Nanobody design against a PilZ domain-containing protein

Target, a PilZ domain-containing protein: MIEKRAAQRHRVFKGGTITFESSGISCTVRNMSAGGAAIDLDTPVTLPQSFTLSIARDDFVRNCRTVWRSDKRVGLAFVQ

Starting nanobody, numbered sequentially along the chain: QVQLVESGGGLVQVGGSLRLSCVVSGSTFRGSFVGWYRQAPGKRREMVADIFSSDLTSYAGSVKGRFTISRDNAKKTSYLQMNNVKPEDTGVYYCRLDNYGGYWGQGTQVTVSS

Modelled complex:
Amino acid sequence: MIEKRAAQRHRVFKGGTITFESSGISCTVRNMSAGGAAIDLDTPVTLPQSFTLSIARDDFVRNCRTVWRSDKRVGLAFVQ
Amino acid sequence: QVQLVESGGGLVQVGGSLRLSCVVSGSTFRGSFVGWYRQAPGKRREMVADIFSSDLTSYAGSVKGRFTISRDNAKKTSYLQMNNVKPEDTGVYYCRLDNYGGYWGQGTQVTVSS
């Protein structure tokens, strides 16, 4: 399968929830695209490699993998 | 079963306008990205525009100011308004829905003639 390139990221400020196992953690979505997002965590928590991001106001729910992390900011890729 | 059906393609003269539609069935539509892509013969498929909401759109530099993407969630439809078209806009235009999976339509041909 040939992967798509160059999805543009949109600067946003959306409240979201990271869910893994039975835990839910609030986050702020800083930007997003069809392929991924960057989020800020307010709590110093270790994330697993796989988790779910939801943005309730937009009916947005996606499985995610961590791509990078710098301090409180986490880069995500959406997976199927 | 998810289906994406593009329509509105055809022959258009340089400087003219055309409106493409992509109707989605068999999937949730709200809370998704919808994208328009195009492919000219011998070239790779490239992004033209995408939309999550009226306030969250993006465009390829080559179409900025000329094309407008929009969506109507009640009709599960995205539109691509193509204005001031140029010969390089010729190609097959595909819509893509990104929600729980990535889905493509079969495409609609746009041919710009002088």

All structures and binding outcomes here come from computational prediction, and none has been measured.

1. Problem: In the binder's CDR3, Asp98 rests against target Ala34 and makes a backbone hydrogen bond to Arg62, while Arg96 and Gly101 graze target Gln80. How does Arg96Asn/Asp98Ser/Gly101Trp compare with the starting design? Solution: The calculation disfavors it, so the start remains the running best. No reliable pose emerges. Removing two charges and adding a bulky ring may unsettle the loop.

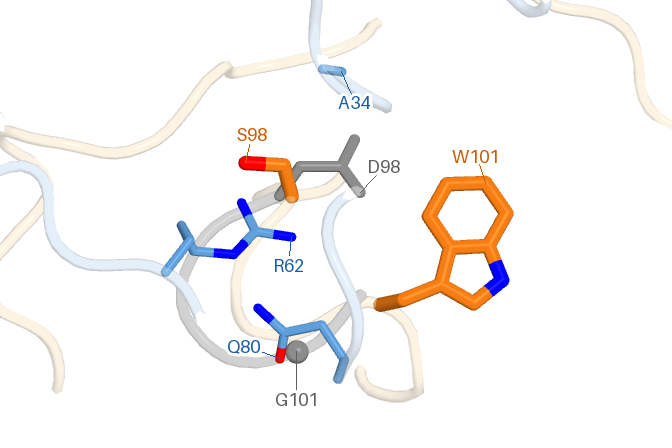
Asp98Ser and Gly101Trp near target Ala34, Arg62 and Gln80, with old side chains gray, new ones orange and target residues blue. Dashes in these pictures mark polar contacts in a single prediction; the discussion ignores those that don't recur across predictions.

2. Problem: Arg30 in CDR1 forms a salt bridge with target Asp59 and a hydrogen bond to the Arg57 backbone. In CDR2, Leu56 lies against target His10, Val12 and Met32, and Thr57 brushes His10. What does Arg30Ser/Leu56Phe/Thr57Asp do? Solution: It comes out behind in the prediction, with its placement uncertain. Serine cannot form the salt bridge, a plausible cost, though the CDR2 mutations may contribute.

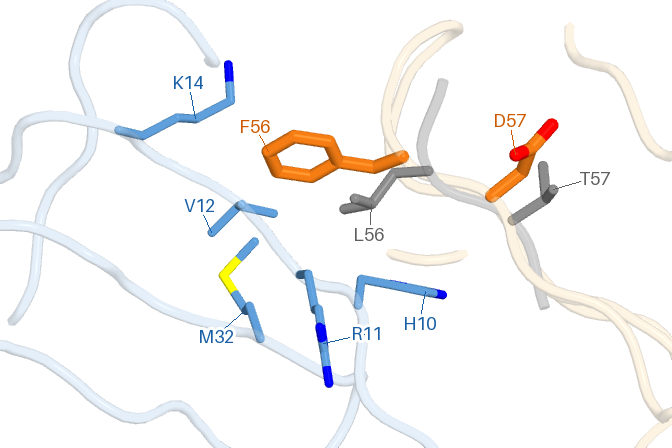
Leu56Phe and Thr57Asp near target His10, Val12 and Met32.

3. Problem: Arg30Ile/Gly101Ala changes the partner of target Arg57 and Asp59, and adds a methyl group near target Gln80. How does it fare? Solution: The pair is predicted to be damaging and is dropped. The pose is unresolved, but isoleucine offers neither charge nor a side-chain hydrogen bond donor, so the loss of Arg30 is again the likelier cause.

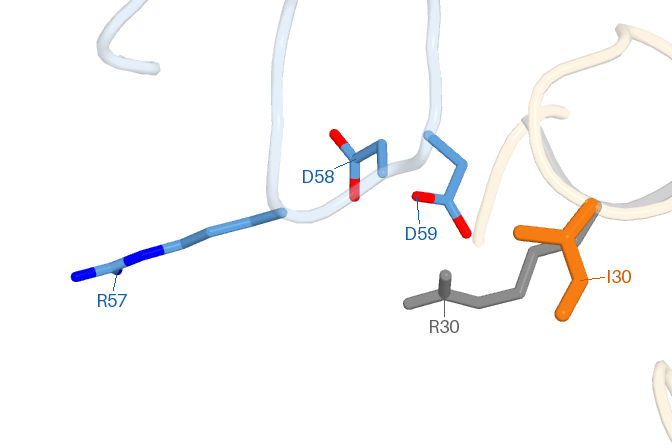
Arg30Ile near target Arg57, Asp58 and Asp59.

4. Problem: Binder Ser58 in CDR2 touches target Gln8 and His10, Tyr100 in CDR3 leans on target Val61, and Gly101 skims Gln80. What follows from Ser58His/Tyr100Phe/Gly101Ser? Solution: The candidate is favored by the calculation and becomes the running best. In a shifted pose, His58 meets target Ser33, Phe100 has no lasting contact, and Ser101 still skims Gln80. Binder Asp98 gains a salt bridge with target Arg62, while hydrogen bonds from Asp50 to target His10 and from the Asn99 backbone to Arg62 disappear. The new charge pair may outweigh these losses, but no single mutation can be credited.

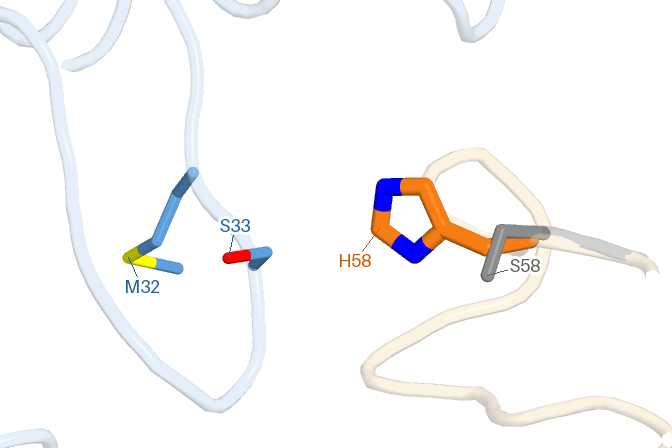
Ser58His near target Met32 and Ser33, with the old binder laid onto the new pose.

5. Problem: Phe33 in CDR1 covers target Met32, Ser33 and Ala34. In CDR2, Asp50 just reaches Ala34 and Asp55 has no steady partner. How does Phe33Leu/Asp50Pro/Asp55Glu compare? Solution: It falls far behind the running best in the prediction, without a dependable pose. Leucine may cover the patch less fully than a ring, and proline could distort the strand leading into CDR2.

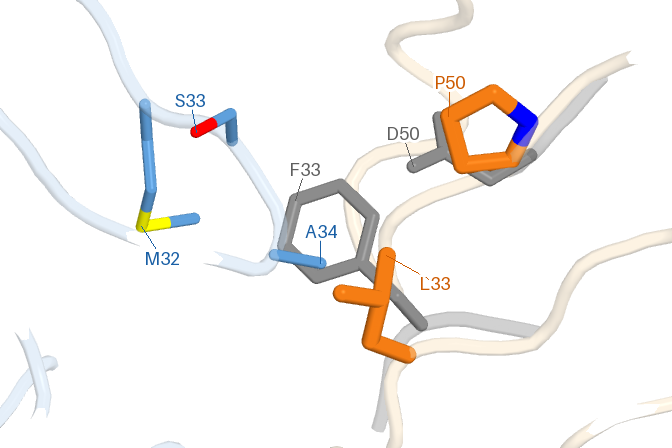
Phe33Leu and Asp50Pro near target Met32, Ser33 and Ala34, with the candidate laid onto the earlier pose.

6. Problem: The backbone of Gly31 in CDR1 hydrogen-bonds to target Arg62, Leu56 contacts target Val12 and Met32, and Ser101 grazes Gln80. What is expected of Gly31Ser/Leu56Gln/Ser101Asn? Solution: The calculation strongly disfavors it and settles on no clear arrangement. Glutamine puts a polar amide against nonpolar side chains, and serine may restrict a backbone shape that glycine allows.

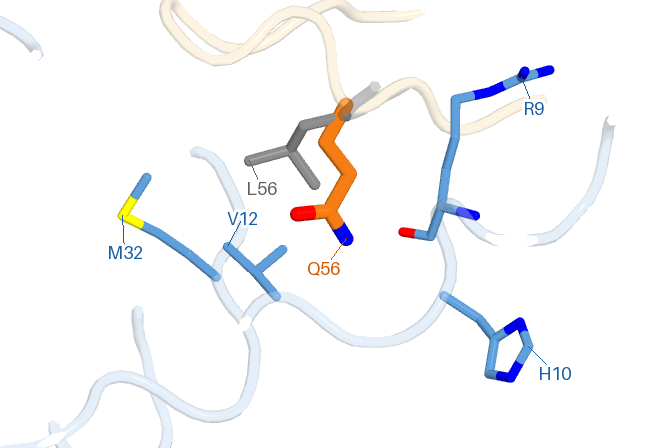
Leu56Gln near target His10, Val12 and Met32, with the candidate laid onto the earlier pose.

7. Problem: Phe52 in CDR2 sits against target Met32, Asp58 and Phe60. Gly31 bonds to target Arg62, and Phe33 spans target Met32 to Ala34. Where does Gly31Ser/Phe33Pro/Phe52Val land? Solution: It is predicted to be severely damaging, and its docking is uncertain. Removing both rings probably strips away much of the hydrophobic contact, while proline may also bend CDR1.

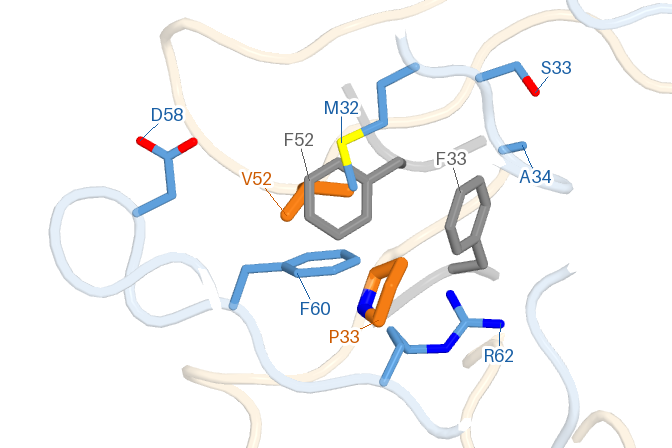
Phe52Val and Phe33Pro near target Met32, Ser33, Ala34 and Phe60.

8. Problem: Arg30 still engages target Arg57 and Asp59, while binder Ser32 in CDR1 and Ser101 lightly touch target Arg62 and Gln80, respectively. What does Arg30Ser/Ser32Asn/Ser101Lys do? Solution: This candidate comes out behind in the prediction. There is no trustworthy pose to inspect, but the result fits the other Arg30 replacements, which also give up the charge pair with Asp59.

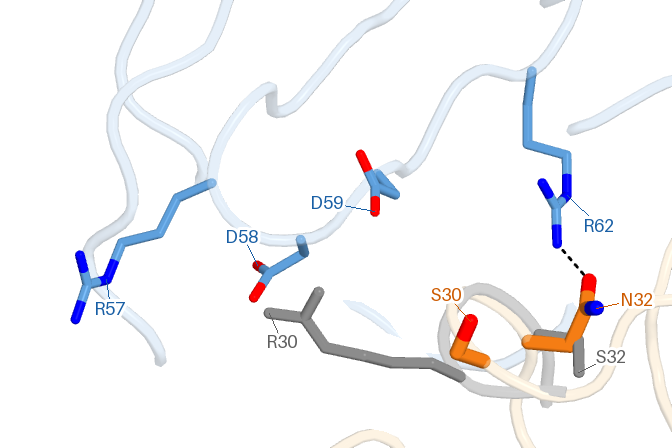
Arg30Ser and Ser32Asn near target Arg57, Asp59 and Arg62.

9. Problem: Phe52 contacts target Met32, Asp58 and Phe60, Asn99 in CDR3 lies along target Arg62, and Ser101 brushes Gln80. How does Phe52Tyr/Asn99Val/Ser101Val fare? Solution: It is heavily disfavored by the calculation, with no well-defined complex. The tyrosine hydroxyl may fit poorly in a largely nonpolar site, or two branched valines may reshape CDR3.

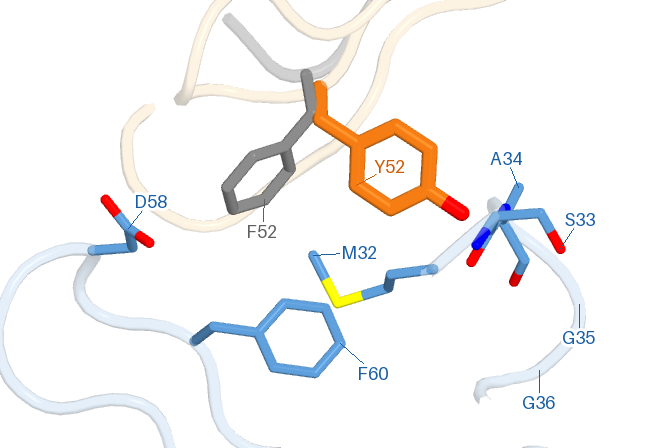
Phe52Tyr near target Met32, Asp58 and Phe60, with the candidate laid onto the earlier pose.

10. Problem: Binder Ser32 and Asn99 both border target Arg62, and Phe52 rests on target Met32, Asp58 and Phe60. What happens with Ser32Ile/Phe52Leu/Asn99Arg? Solution: The prediction puts it far behind and cannot place it reliably. Arg99 would bring a positive charge beside target Arg62, so repulsion is one possibility. The result says little about Leu52 alone.

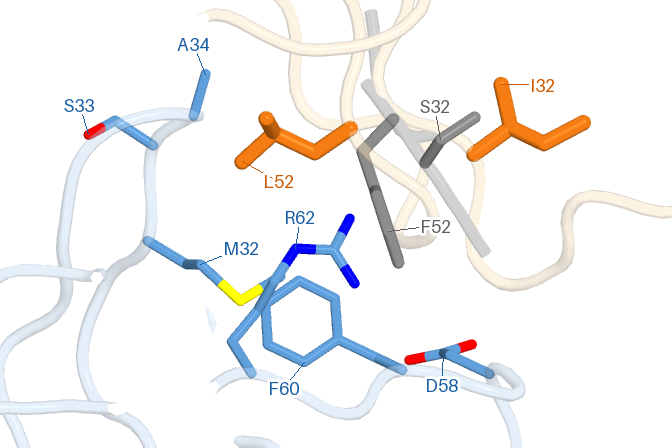
Phe52Leu and Ser32Ile near target Met32, Phe60 and Arg62, with the candidate laid onto the earlier pose.

11. Problem: Asp98 forms a salt bridge with target Arg62, while Asp50 and Thr57 graze target Ala34 and Arg9, respectively. How does Asp50Tyr/Thr57Pro/Asp98Glu compare? Solution: The set is predicted to be very damaging and leaves the pose in doubt. Glutamate keeps the charge but may overreach, and a large ring at position 50 could crowd the interface.

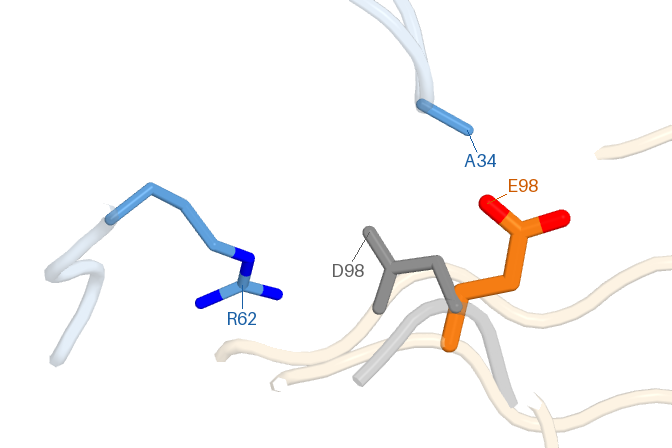
Asp98Glu near target Ala34 and Arg62, with the candidate laid onto the earlier pose.

12. Problem: Phe52 touches target Met32, Asp58 and Phe60, whereas Ser54 in CDR2 and Phe100 have no persistent contacts. What follows from Phe52Leu/Ser54Glu/Phe100Gly? Solution: It is predicted to be advantageous, and all three mutations enter the running best. Leu52 keeps the same partners, Glu54 finds none, and Gly100 skims target Arg62 and Gln80. As the pose shifts, binder Phe33 reaches target Phe60, Arg30 settles against Asp59, and Asp55 forms a salt bridge with target Lys14. Binder His58 stops resting on target Ser33, and the Asp98 salt bridge is lost. Smaller side chains may let the binder reseat itself. Leu52 is evidently acceptable here, which points toward its companion mutations in candidate 10.

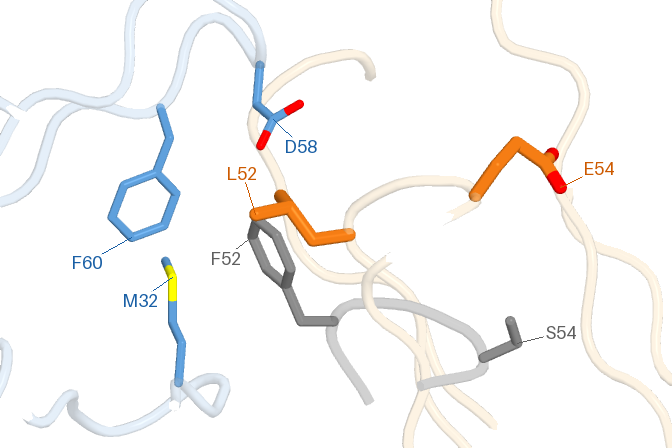
Phe52Leu and Ser54Glu near target Met32, Asp58 and Phe60.

13. Problem: Binder His58 now hydrogen-bonds to the backbone of target Met32, Thr57 has no steady contact, and Gly100 brushes target Arg62 and Gln80. What does Thr57Pro/His58Asn/Gly100Tyr do? Solution: The calculation disfavors it, so the running best stands. Asn58 keeps the hydrogen bond and adds contact with target Ser33, Tyr100 makes a backbone hydrogen bond to Gln80, and Pro57 remains unengaged. Binder Arg30 also gains contact with target Asp58, and Ser32 a hydrogen bond to Arg62. These added contacts do not explain the decline, though proline might strain CDR2.

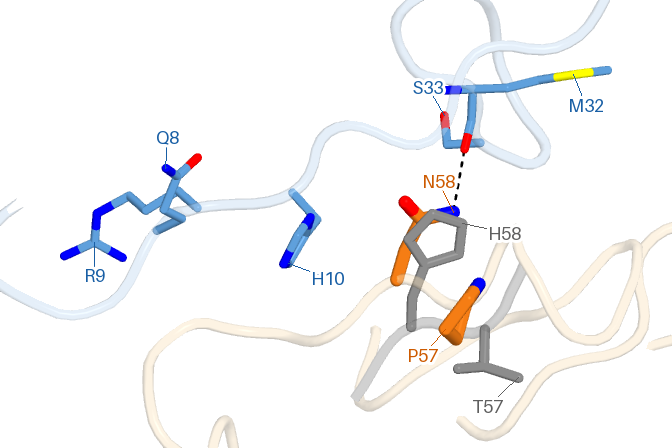
His58Asn and Thr57Pro near target His10, Met32 and Ser33.

14. Problem: Ser53 in CDR2 hydrogen-bonds to target Lys14, and His58 to the target Met32 backbone. How does Ser53Leu/His58Ser fare? Solution: It comes out far ahead in the prediction and becomes the running best. Leu53 nestles against target Lys14, Met32, Asp58 and Phe60, and the restored Ser58 hydrogen-bonds to target Gln8 and His10. The pose shifts, moving Leu52 from target Met32 and Asp58 to Ser33 and Ala34, while binder Phe33 exchanges target Ser33 for Phe78. Leucine probably suits this site because it can bury the methionine, the ring and the nonpolar stem of the lysine, although Ser58 may share in the gain.

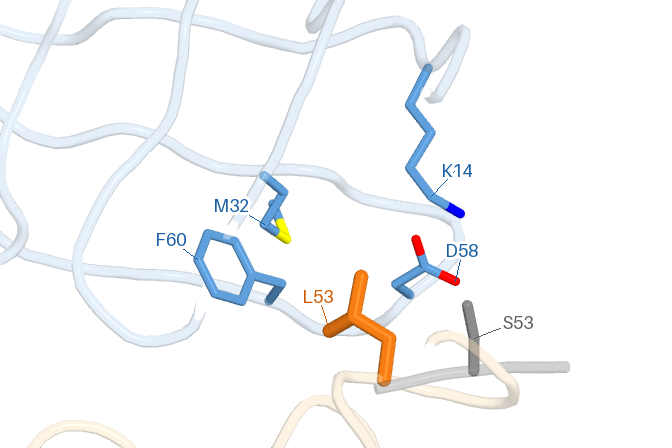
Ser53Leu near target Lys14, Met32, Asp58 and Phe60.

15. Problem: Leu52 contacts target Ser33 and Ala34, Leu53 contacts target Lys14, Met32, Asp58 and Phe60, and Asp55 no longer has a steady partner. What is expected of Leu52Phe/Leu53Ser/Asp55Thr? Solution: It is strongly disfavored by the calculation and is set aside. Phe52 returns to target Met32, Asp58 and Phe60, while Ser53 and Thr55 make no lasting contact. In the altered pose, binder Phe33 leaves target Phe60 for His10 and Ser33, Asp50 regains its hydrogen bond to His10, and Arg30 loses its contact and salt bridge with Asp59. Ser58 is still present, which suggests that its benefit, if any, depends on the leucine arrangement.

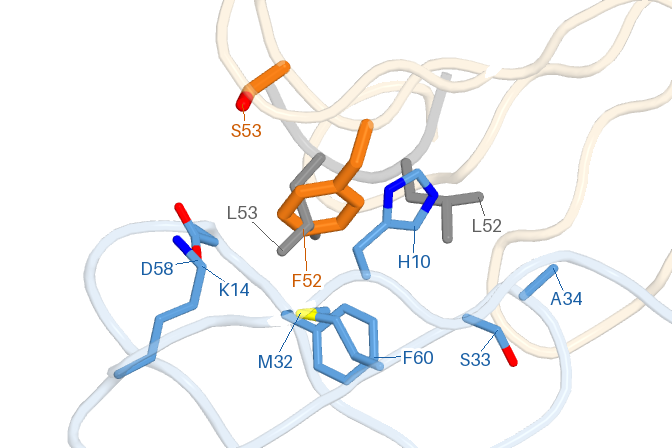
Leu52Phe and Leu53Ser near target Lys14, Met32, Ala34 and Phe60.

16. Problem: Arg30 engages target Arg57, Asp58 and Asp59, Leu53 occupies the site around target Met32 and Phe60, and Gly100 grazes target Arg62 and Gln80. How does Arg30Ser/Leu53Ser/Gly100Asp compare? Solution: It is predicted to be highly damaging, and no convincing pose remains. Losing a salt bridge and a hydrophobic anchor together is the likely reason, though Asp100 cannot be ruled out.

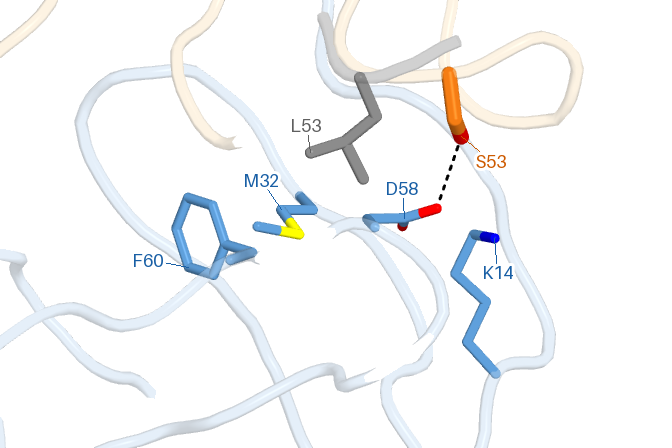
Leu53Ser near target Lys14, Met32, Asp58 and Phe60.

The best design overall is candidate 14, which has a confidently modelled interface and is predicted to be far ahead of the start. Its net mutations are Phe52Leu/Ser53Leu/Ser54Glu/Tyr100Gly/Gly101Ser.

Final sequence: QVQLVESGGGLVQVGGSLRLSCVVSGSTFRGSFVGWYRQAPGKRREMVADILLEDLTSYAGSVKGRFTISRDNAKKTSYLQMNNVKPEDTGVYYCRLDNGSGYWGQGTQVTVSS

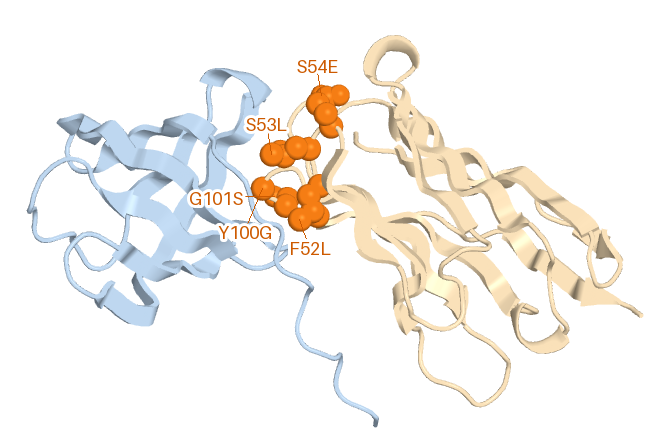
The whole final complex, with the target pale blue, the binder pale orange and the side chains that differ from the start as orange spheres.

Against this target, the predictions favor a hydrophobic center with polar anchors around it. Binder Phe33 supplies a ring for target Met32, Ala34, Phe60 and Phe78. Leu53 fills the site between target Lys14, Met32, Asp58 and Phe60, Leu52 covers target Ser33 and Ala34, and Leu56 lies against target His10 and Val12.

At the edges, the predictions favor a long, positive Arg30 for target Asp59 and the Arg57 backbone, and a short, acidic Asp98 that pairs with target Arg62 in the final pose. Gly31 makes a backbone hydrogen bond with target Asp58, and a small, polar Ser58 bonds to target Gln8 and His10. Binder positions 54, 100 and 101 contribute little direct contact.

The calculations argue against replacing Arg30, Gly31, Phe33, Leu56 or Asp98, returning Leu53 to serine, or placing proline at binder position 33, 50 or 57. Every candidate carries several mutations, so these cautions rest on combinations, with the most repeated evidence supporting Arg30.